The binder, a nanobody, covers a mostly helical surface of the 50S ribosomal protein L7ae from the Patescibacteria group, where nonpolar side chains lie among polar and charged ones.

Target sequence: MGGAKSKMASIYETIEKARKSGKIEKGINEVTKAIERGTAKLVVYAKDTSPPEIIQHIPILCKEKKIQCEEADSKEKLGIAAGIKVPCSSIVVIEVGEAKISETKKTE

Starting nanobody: EVQLVESGGGLVQPGGSLRLSCAASGSISGIILQAWYRQAPGKGRELVAGIDGLGGTLYADSVKGRFTISRDNAKNTLYLQMNSLRPEDTAVYYCAFLQFGRRTLREKGYWGQGTLVTVSS

Predicted structure:
Amino acid sequence: MGGAKSKMASIYETIEKARKSGKIEKGINEVTKAIERGTAKLVVYAKDTSPPEIIQHIPILCKEKKIQCEEADSKEKLGIAAGIKVPCSSIVVIEVGEAKISETKKTE
Amino acid sequence: EVQLVESGGGLVQPGGSLRLSCAASGSISGIILQAWYRQAPGKGRELVAGIDGLGGTLYADSVKGRFTISRDNAKNTLYLQMNSLRPEDTAVYYCAFLQFGRRTLREKGYWGQGTLVTVSS
């Protein structure tokens, strides 16, 4: 039978699944600490962070530590996925739960 | 509250060296990254080098092997040693200290006024 066509889960859906079934941390400070400690499984940062300079170390650190790092297009959507009522510039997945991080696509 | 003042910029020939200094006043408690950024004409600010909360250093690929970041805690001063300078390193260089509240998700950065580095043949 023909193969199932599946869309890769959006970054935001992946974060929400990890929040509900695994463990995440929120904010640039907690994300930076998780990268340094080696507990990060997936890092996401919002490209519309203002000022944008404050998130630039995130992808550099992730590349150095060989941590999967994805860019999201909206800090407001990232906040919603993280389960908070404010915009969120970065989140980190500590425990994936039911999320599938190896197939996550960047979303706008 | 932190105030940052950069110095050490100037005109230098390609292959030359400069050392930038960033004098900090005020408490640096809670700072997670002390860094140098640069901004070339018509471009956004980009991270050049940083020292993270565990003392590890990081560098943009474009400057690895040529630039060295360091900190003198007794003088509360951040340095950037720039060697083997190239014309594409021409920019205003800014010192920045990043701090975020433990119980909030507000992002906050303290910035200096900048110091101009011109690399010209």
């Amino acid at each position: 039978m023909g193969g199932a066509k599946s869309k890769m889960a959006s970054i935001y859906e992946t974060i929400e699944k990890a929040r509900k079934s695994g463990k995440i941390e929120k904010g640039i400070n907690e994300v930076t600490k998780a990268i340094e400690r080696g507990t990060a499984k997936l890092v996401v940062y919002a490209k519309d962070t203002s000022p944008p300079e404050i998130i630039q170390h995130i992808p550099i650190l992730c590349k150095e530590k060989k941590i999967q790092c994805e860019e999201a297009d909206s800090k407001e959507k990232l906040g919603i996925a993280a389960g908070i009522k404010v915009p969120c510039s970065s989140i980190v997945v500590i425990e994936v739960g039911e999320a599938k991080i190896s197939e996550t696509k960047k979303t706008e | 509250e932190v105030q940052l003042v950069e110095s050490g910029g100037g005109l230098v020939q390609p292959g030359g060296s400069l050392r930038l200094s960033c004098a900090a006043s005020g408490s640096i408690s809670g700072i997670i990254l002390q860094a140098w950024y640069r901004q070339a004409p018509g471009k956004g600010r980009e991270l050049v080098a940083g020292i993270d909360g565990l003392g590890g250093t990081l560098y943009a690929d474009s400057v690895k092997g040529r630039f060295t970041i360091s900190r003198d805690n007794a003088k509360n001063t951040l340095y950037l040693q720039m060697n083997s300078l190239r014309p594409e390193d021409t920019a205003v260089y800014y010192c920045a200290f990043l701090q975020f509240g433990r119980r909030t998700l507000r992002e906050k950065g303290y910035w200096g006024q900048g110091t101009l580095v011109t690399v010209s043949s």

Residues are numbered sequentially along each chain, not by an antibody convention. All structures and binding outcomes here come from computation rather than experiment. Each variant is made from, and compared with, the best design so far, called the parent.

## Variant 1: position 33

The replacement Leu33 to Gly removes a CDR1 side chain that rests against target His57. Predicted binding is greatly reduced. The variant cannot be placed on the target with confidence; glycine probably leaves a gap over His57 and may loosen the loop.

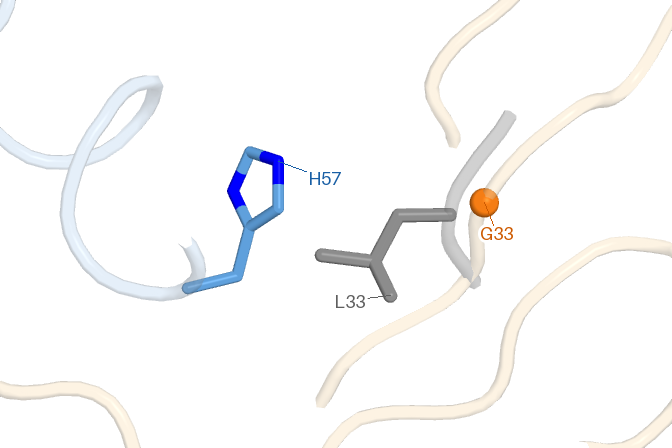
Leu33 to Gly near target His57, with the variant laid onto the parent's pose, the old side chain gray, the new residue orange and target residues blue. Throughout, dashed lines are the polar contacts of just the one model drawn; the text goes by what most predictions agree on, which may be fewer bonds.

## Variant 2: position 98

In CDR3, Leu98 to Glu changes a residue that lies against target Ile54. The modelled interaction gets much weaker, and no reliable binding arrangement emerges. Burying a carboxylate against a nonpolar side chain is likely to be costly.

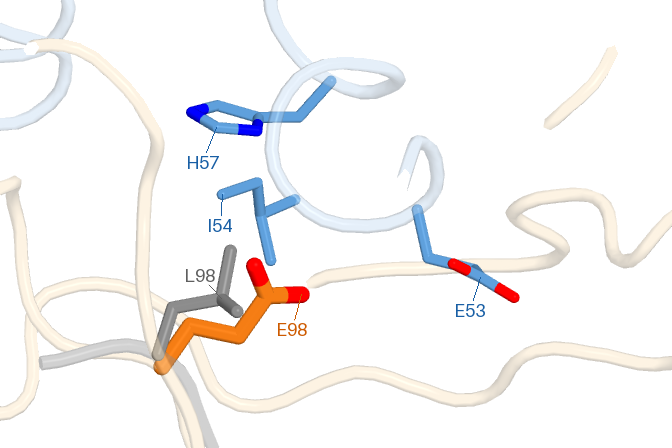
Leu98 to Glu, laid onto the parent's pose, with target Glu53, Ile54 and His57.

## Variant 3: position 58

Leu58 to Asp alters a CDR2 contact with target Ile60 and Leu61. This variant is far inferior by the score. Its placement is uncertain, but a short, charged aspartate is presumably a poor cover for two aliphatic residues.

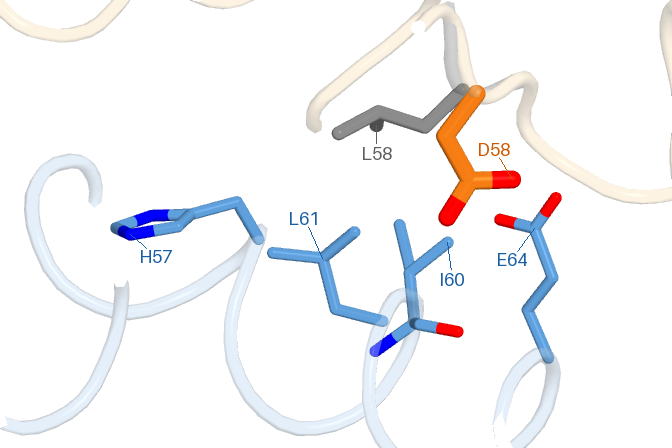
Leu58 to Asp, laid onto the parent's pose, with target His57, Ile60, Leu61 and Glu64.

## Variant 4: position 107

Glu107 to Pro replaces a CDR3 residue that touches target Ile28 and Ile54 and hydrogen-bonds to Ser89. Predicted binding is essentially unchanged, and the parent is kept. Proline retains both isoleucine contacts but gives up the hydrogen bond, while binder Phe100 parts from Ile54. These losses appear to be cheap or compensated.

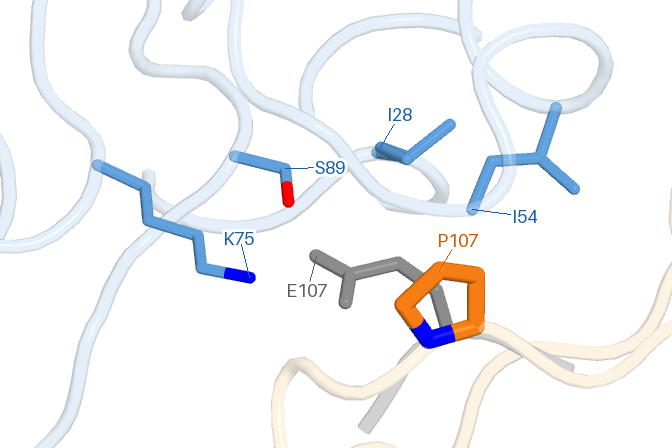
Glu107 to Pro with target Ile28, Ile54, Lys75 and Ser89.

## Variant 5: positions 32 and 52

Ile32 to Asn in CDR1 accompanies Asp52 to His in CDR2. The isoleucine contacts target Ile28 and Asn29, and the aspartate sits against the like-charged target Glu36. Predicted binding is improved, and this variant becomes the parent.

Asn32 hydrogen-bonds to target Asn29, His52 does so to Glu36, and binder Phe100 gains contact with target His57. Relief of charge repulsion and better polar pairing are both plausible causes, although neither replacement is tested alone.

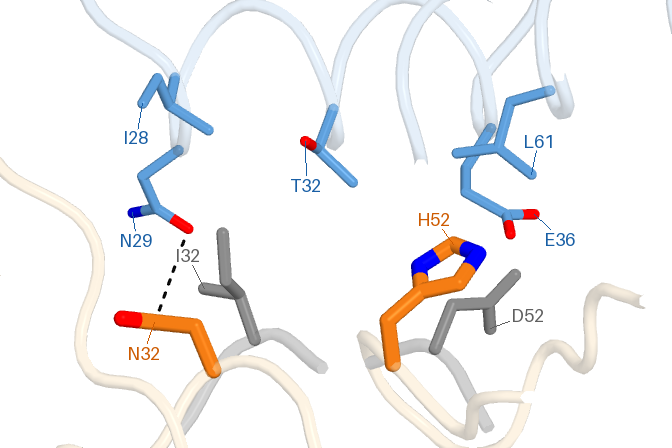
Ile32 to Asn and Asp52 to His with target Ile28, Asn29, Thr32, Glu36 and Leu61.

## Variant 6: position 52

His52 to Arg exchanges the new hydrogen-bond partner of target Glu36. The modelled interaction is about as strong as before, so histidine stays. Arginine forms a salt bridge with Glu36 and reaches target Leu61, but the cost of desolvating and ordering its long side chain may offset these gains.

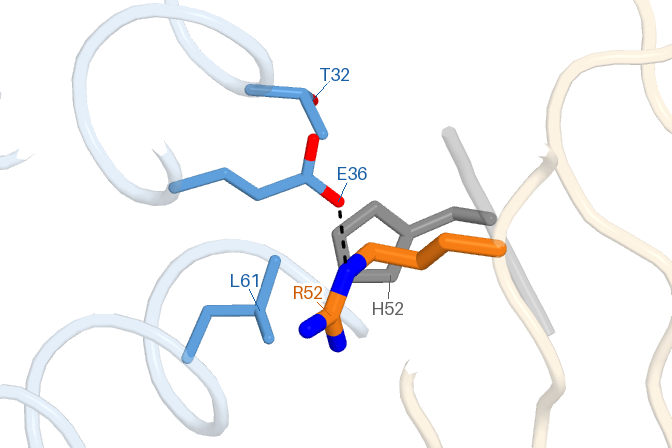
His52 to Arg with target Thr32, Glu36 and Leu61.

## Variant 7: positions 32 and 104

Asn32 to His changes the residue bonded to target Asn29, and Thr104 to Val changes a CDR3 residue with no persistent target contact. The pair is inferior by the score. His32 touches Asn29 without the hydrogen bond, while Val104 only grazes target Gly27, Ile84, Val86 and Pro87. The missing bond may matter, but the two effects cannot be separated.

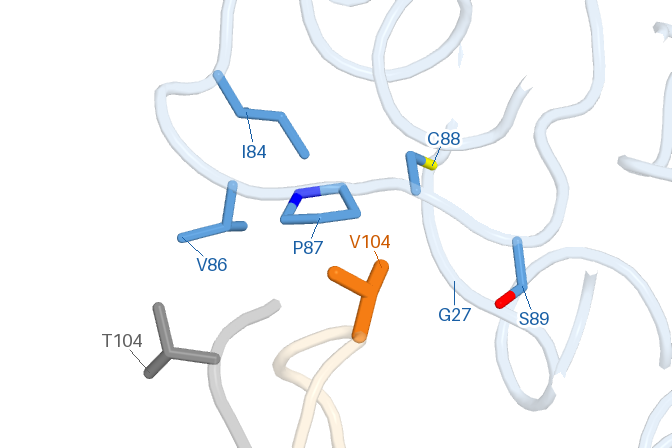
Thr104 to Val, with the parent laid onto the variant's pose, near target Gly27, Ile84, Val86 and Pro87.

## Variant 8: positions 59 and 103

Tyr59 to Gly in CDR2 is combined with Arg103 to Leu in CDR3. The tyrosine brushes target Ile60, and the arginine has no regular partner on the target. Predicted binding is reduced. Gly59 is marginally in contact with target Ile60 and Glu64, and Leu103 meets target Lys26. These contacts do not explain the decline.

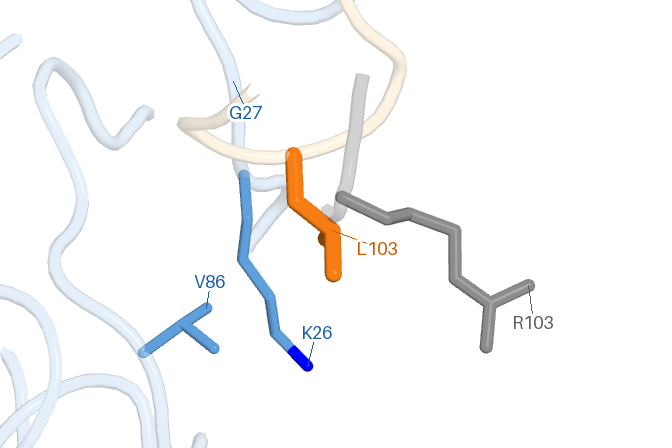
Arg103 to Leu with target Lys26, Gly27 and Val86.

## Variant 9: position 54

Leu54 to Phe enlarges a CDR2 residue that touches target Glu36 in the starting design but has no lasting contact in the parent. The modelled interaction gets stronger, and the replacement is carried forward. The ring lies across target Asn29, Thr32, Lys33 and Glu36, probably covering the nonpolar portions of these polar side chains more fully than leucine can.

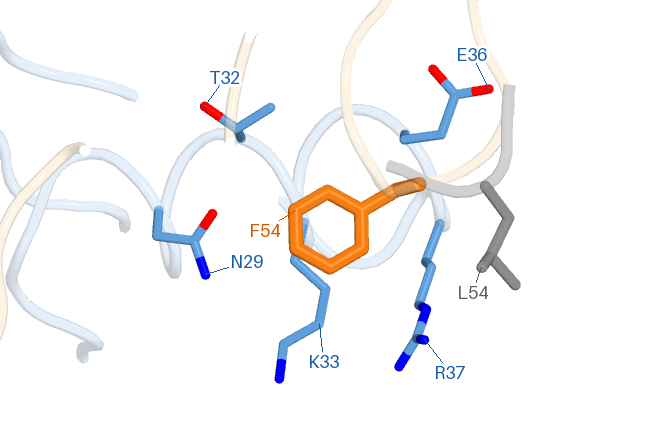
Leu54 to Phe with target Asn29, Thr32, Lys33, Glu36 and Arg37.

## Variant 10: positions 58 and 107

Leu58 to Phe is paired with Glu107 to Pro. In this parent, the leucine contacts target His57, Ile60 and Leu61, and the glutamate contacts Ile54. Predicted binding is about the same, and neither replacement is adopted.

Phe58 keeps the leucine's partners, and Pro107 adds target Pro51. In the framework, however, binder Arg45 loses contact with target Glu53, and both it and binder Leu47 lose backbone hydrogen bonds to target Gln56. Gains and losses may cancel.

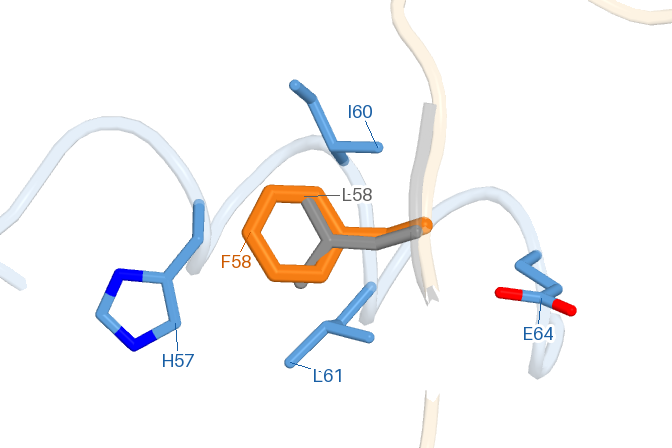
Leu58 to Phe with target His57, Ile60, Leu61 and Glu64.

## Variant 11: positions 34 and 58

Gln34 to Met, at a CDR1 site without consistent target contact, joins Leu58 to Phe, which faces target His57, Ile60 and Leu61. By the score, the variant is inferior. Met34 also stays off the target and Phe58 keeps the same partners, so the contacts offer no explanation. An effect on the nanobody's own structure is possible.

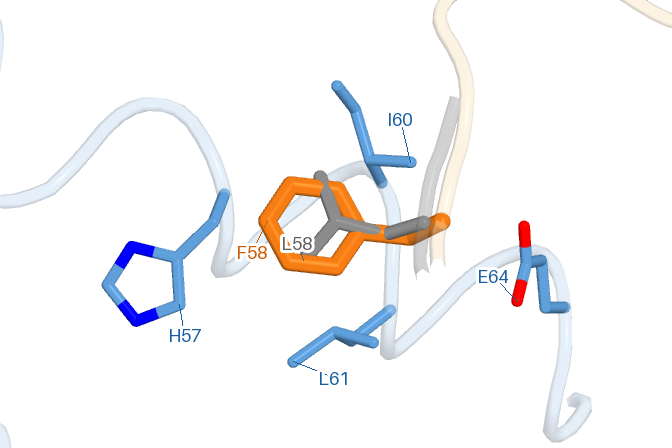
Leu58 to Phe beside target His57, Ile60, Leu61 and Glu64.

## Variant 12: position 100

Phe100 to Thr removes a CDR3 ring that spans target Ile28, Asn29 and His57. Predicted binding is sharply reduced. Threonine reaches only Ile28, which suggests that a large side chain is needed here to bridge the two helical stretches of the site.

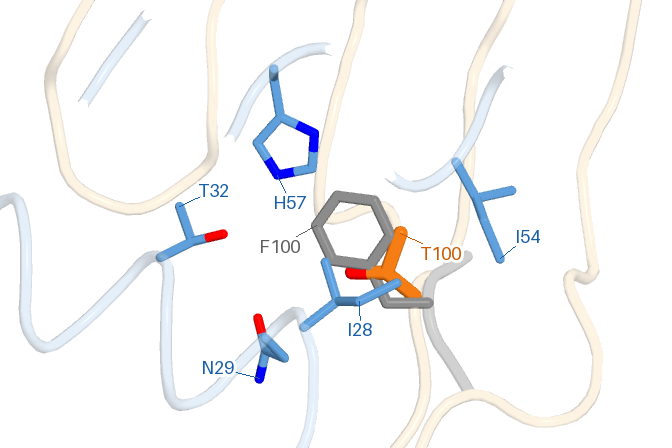
Phe100 to Thr with target Ile28, Asn29, Thr32, Ile54 and His57.

## Variant 13: positions 33 and 58

Leu33 to Ile and Leu58 to Phe alter two neighbours of target His57, the second of which also touches Ile60 and Leu61. The modelled interaction gets weaker. Both new residues still meet His57, and Phe58 keeps Leu61, but neither Phe58 nor binder Leu47 contacts Ile60. Binder Arg45 also loses its backbone bond to target Gln56. Together, the altered shapes may shift how the nanobody sits.

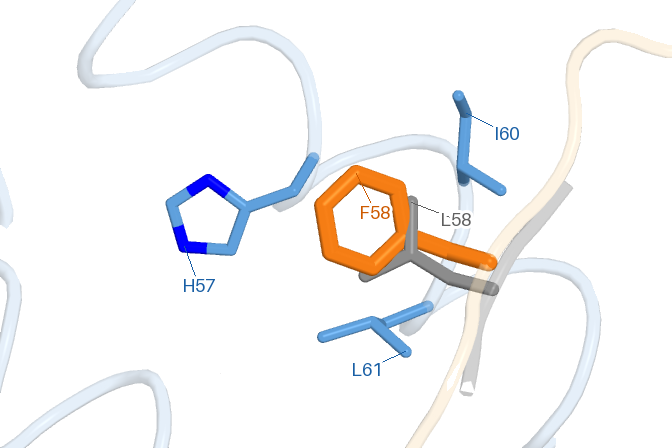
Leu58 to Phe with target His57, Ile60 and Leu61.

## Variant 14: positions 32 and 56

Asn32 to His, again at the hydrogen bond to target Asn29, comes with Gly56 to Asp, at a CDR2 site just within reach of target Glu36. The result is a large reduction in predicted binding.

This time His32 keeps the hydrogen bond. Asp56 brings a negative charge against Glu36, and binder Phe54 loses target Asn29 and Thr32. Repulsion that displaces CDR2 is a reasonable inference, though the histidine may contribute.

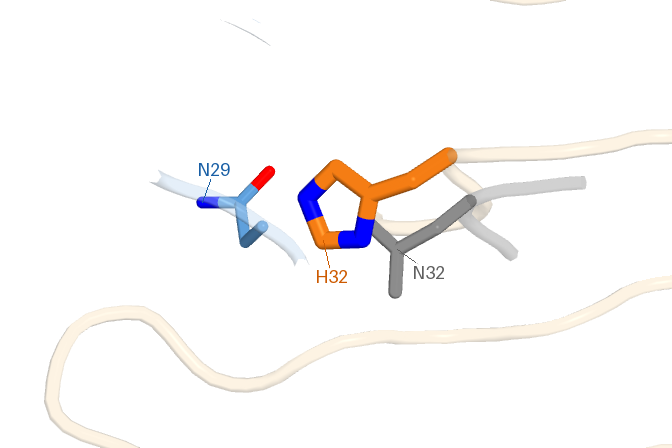
Asn32 to His with target Asn29.

## Variant 15: position 107

Glu107 to Pro is now made alone in the current parent, where the glutamate lies against target Ile54. Predicted binding is effectively unchanged, and glutamate is retained. Proline touches both Ile54 and target Pro51, an addition that seems to be worth little.

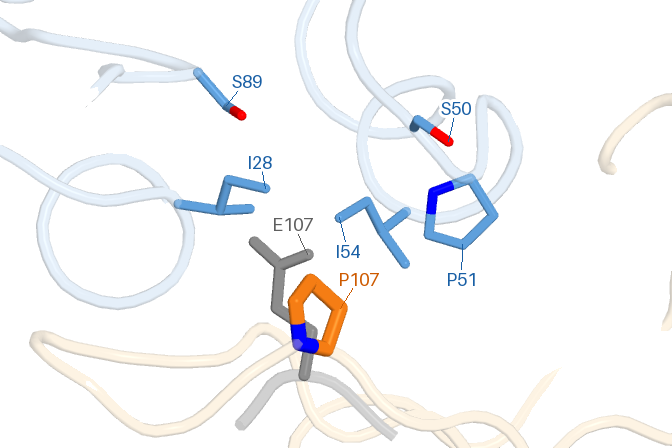
Glu107 to Pro with target Ile28, Ser50, Pro51, Ile54 and Ser89.

## Variant 16: positions 59 and 100

Tyr59 to Phe modifies a glancing contact with target Ile60, while Phe100 to Asn replaces the ring over target Ile28, Asn29 and His57. The modelled interaction becomes far weaker. Phe59 only skims target Ile60 and Glu64, and Asn100 retains Asn29 alone. Loss of the ring at position 100 is the likelier cause, by analogy with Phe100 to Thr, although this variant does not isolate it.

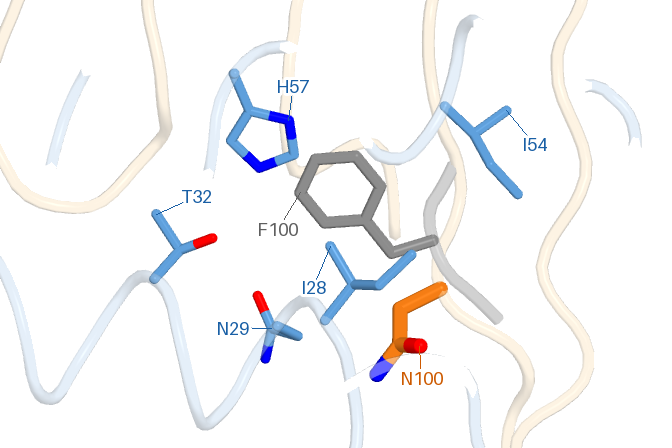
Phe100 to Asn with target Ile28, Asn29, Thr32, Ile54 and His57.

## The final design

The best design is variant 9, which carries Ile32 to Asn, Asp52 to His and Leu54 to Phe. It is far superior to the starting nanobody by the score, and its interface is predicted with confidence.

Final sequence: EVQLVESGGGLVQPGGSLRLSCAASGSISGINLQAWYRQAPGKGRELVAGIHGFGGTLYADSVKGRFTISRDNAKNTLYLQMNSLRPEDTAVYYCAFLQFGRRTLREKGYWGQGTLVTVSS

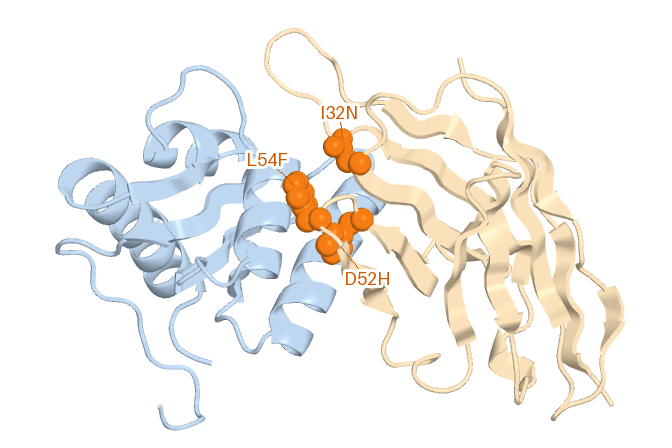
The final complex, with the target pale blue, the binder pale orange and the side chains that differ from the start as orange spheres.

## What the predictions favor

The predictions favor a nonpolar core on the binder: Leu33 against target His57, Leu98 against Ile54, Leu58 over His57, Ile60 and Leu61, and Phe100 spanning Ile28, Asn29 and His57. Every variant with a small, polar or acidic residue at one of these positions fares far worse. In the modelled complex, the binder's framework supports this core, with Tyr37, Arg45 and Trp111 around target Glu53, Leu47 along Gln56, His57 and Ile60, and Asp61 paired with target Lys63.

On the other helical stretch, the favored binder offers an aromatic ring at position 54 and hydrogen-bond partners for the target: Asn32 for Asn29, and histidine or arginine at position 52 for Glu36. Binder position 107 accepts glutamate or proline about equally, and no variant with phenylalanine at 58 shows a gain. The main things to avoid are shrinking or charging the core and, probably, placing acidic side chains beside target Glu36.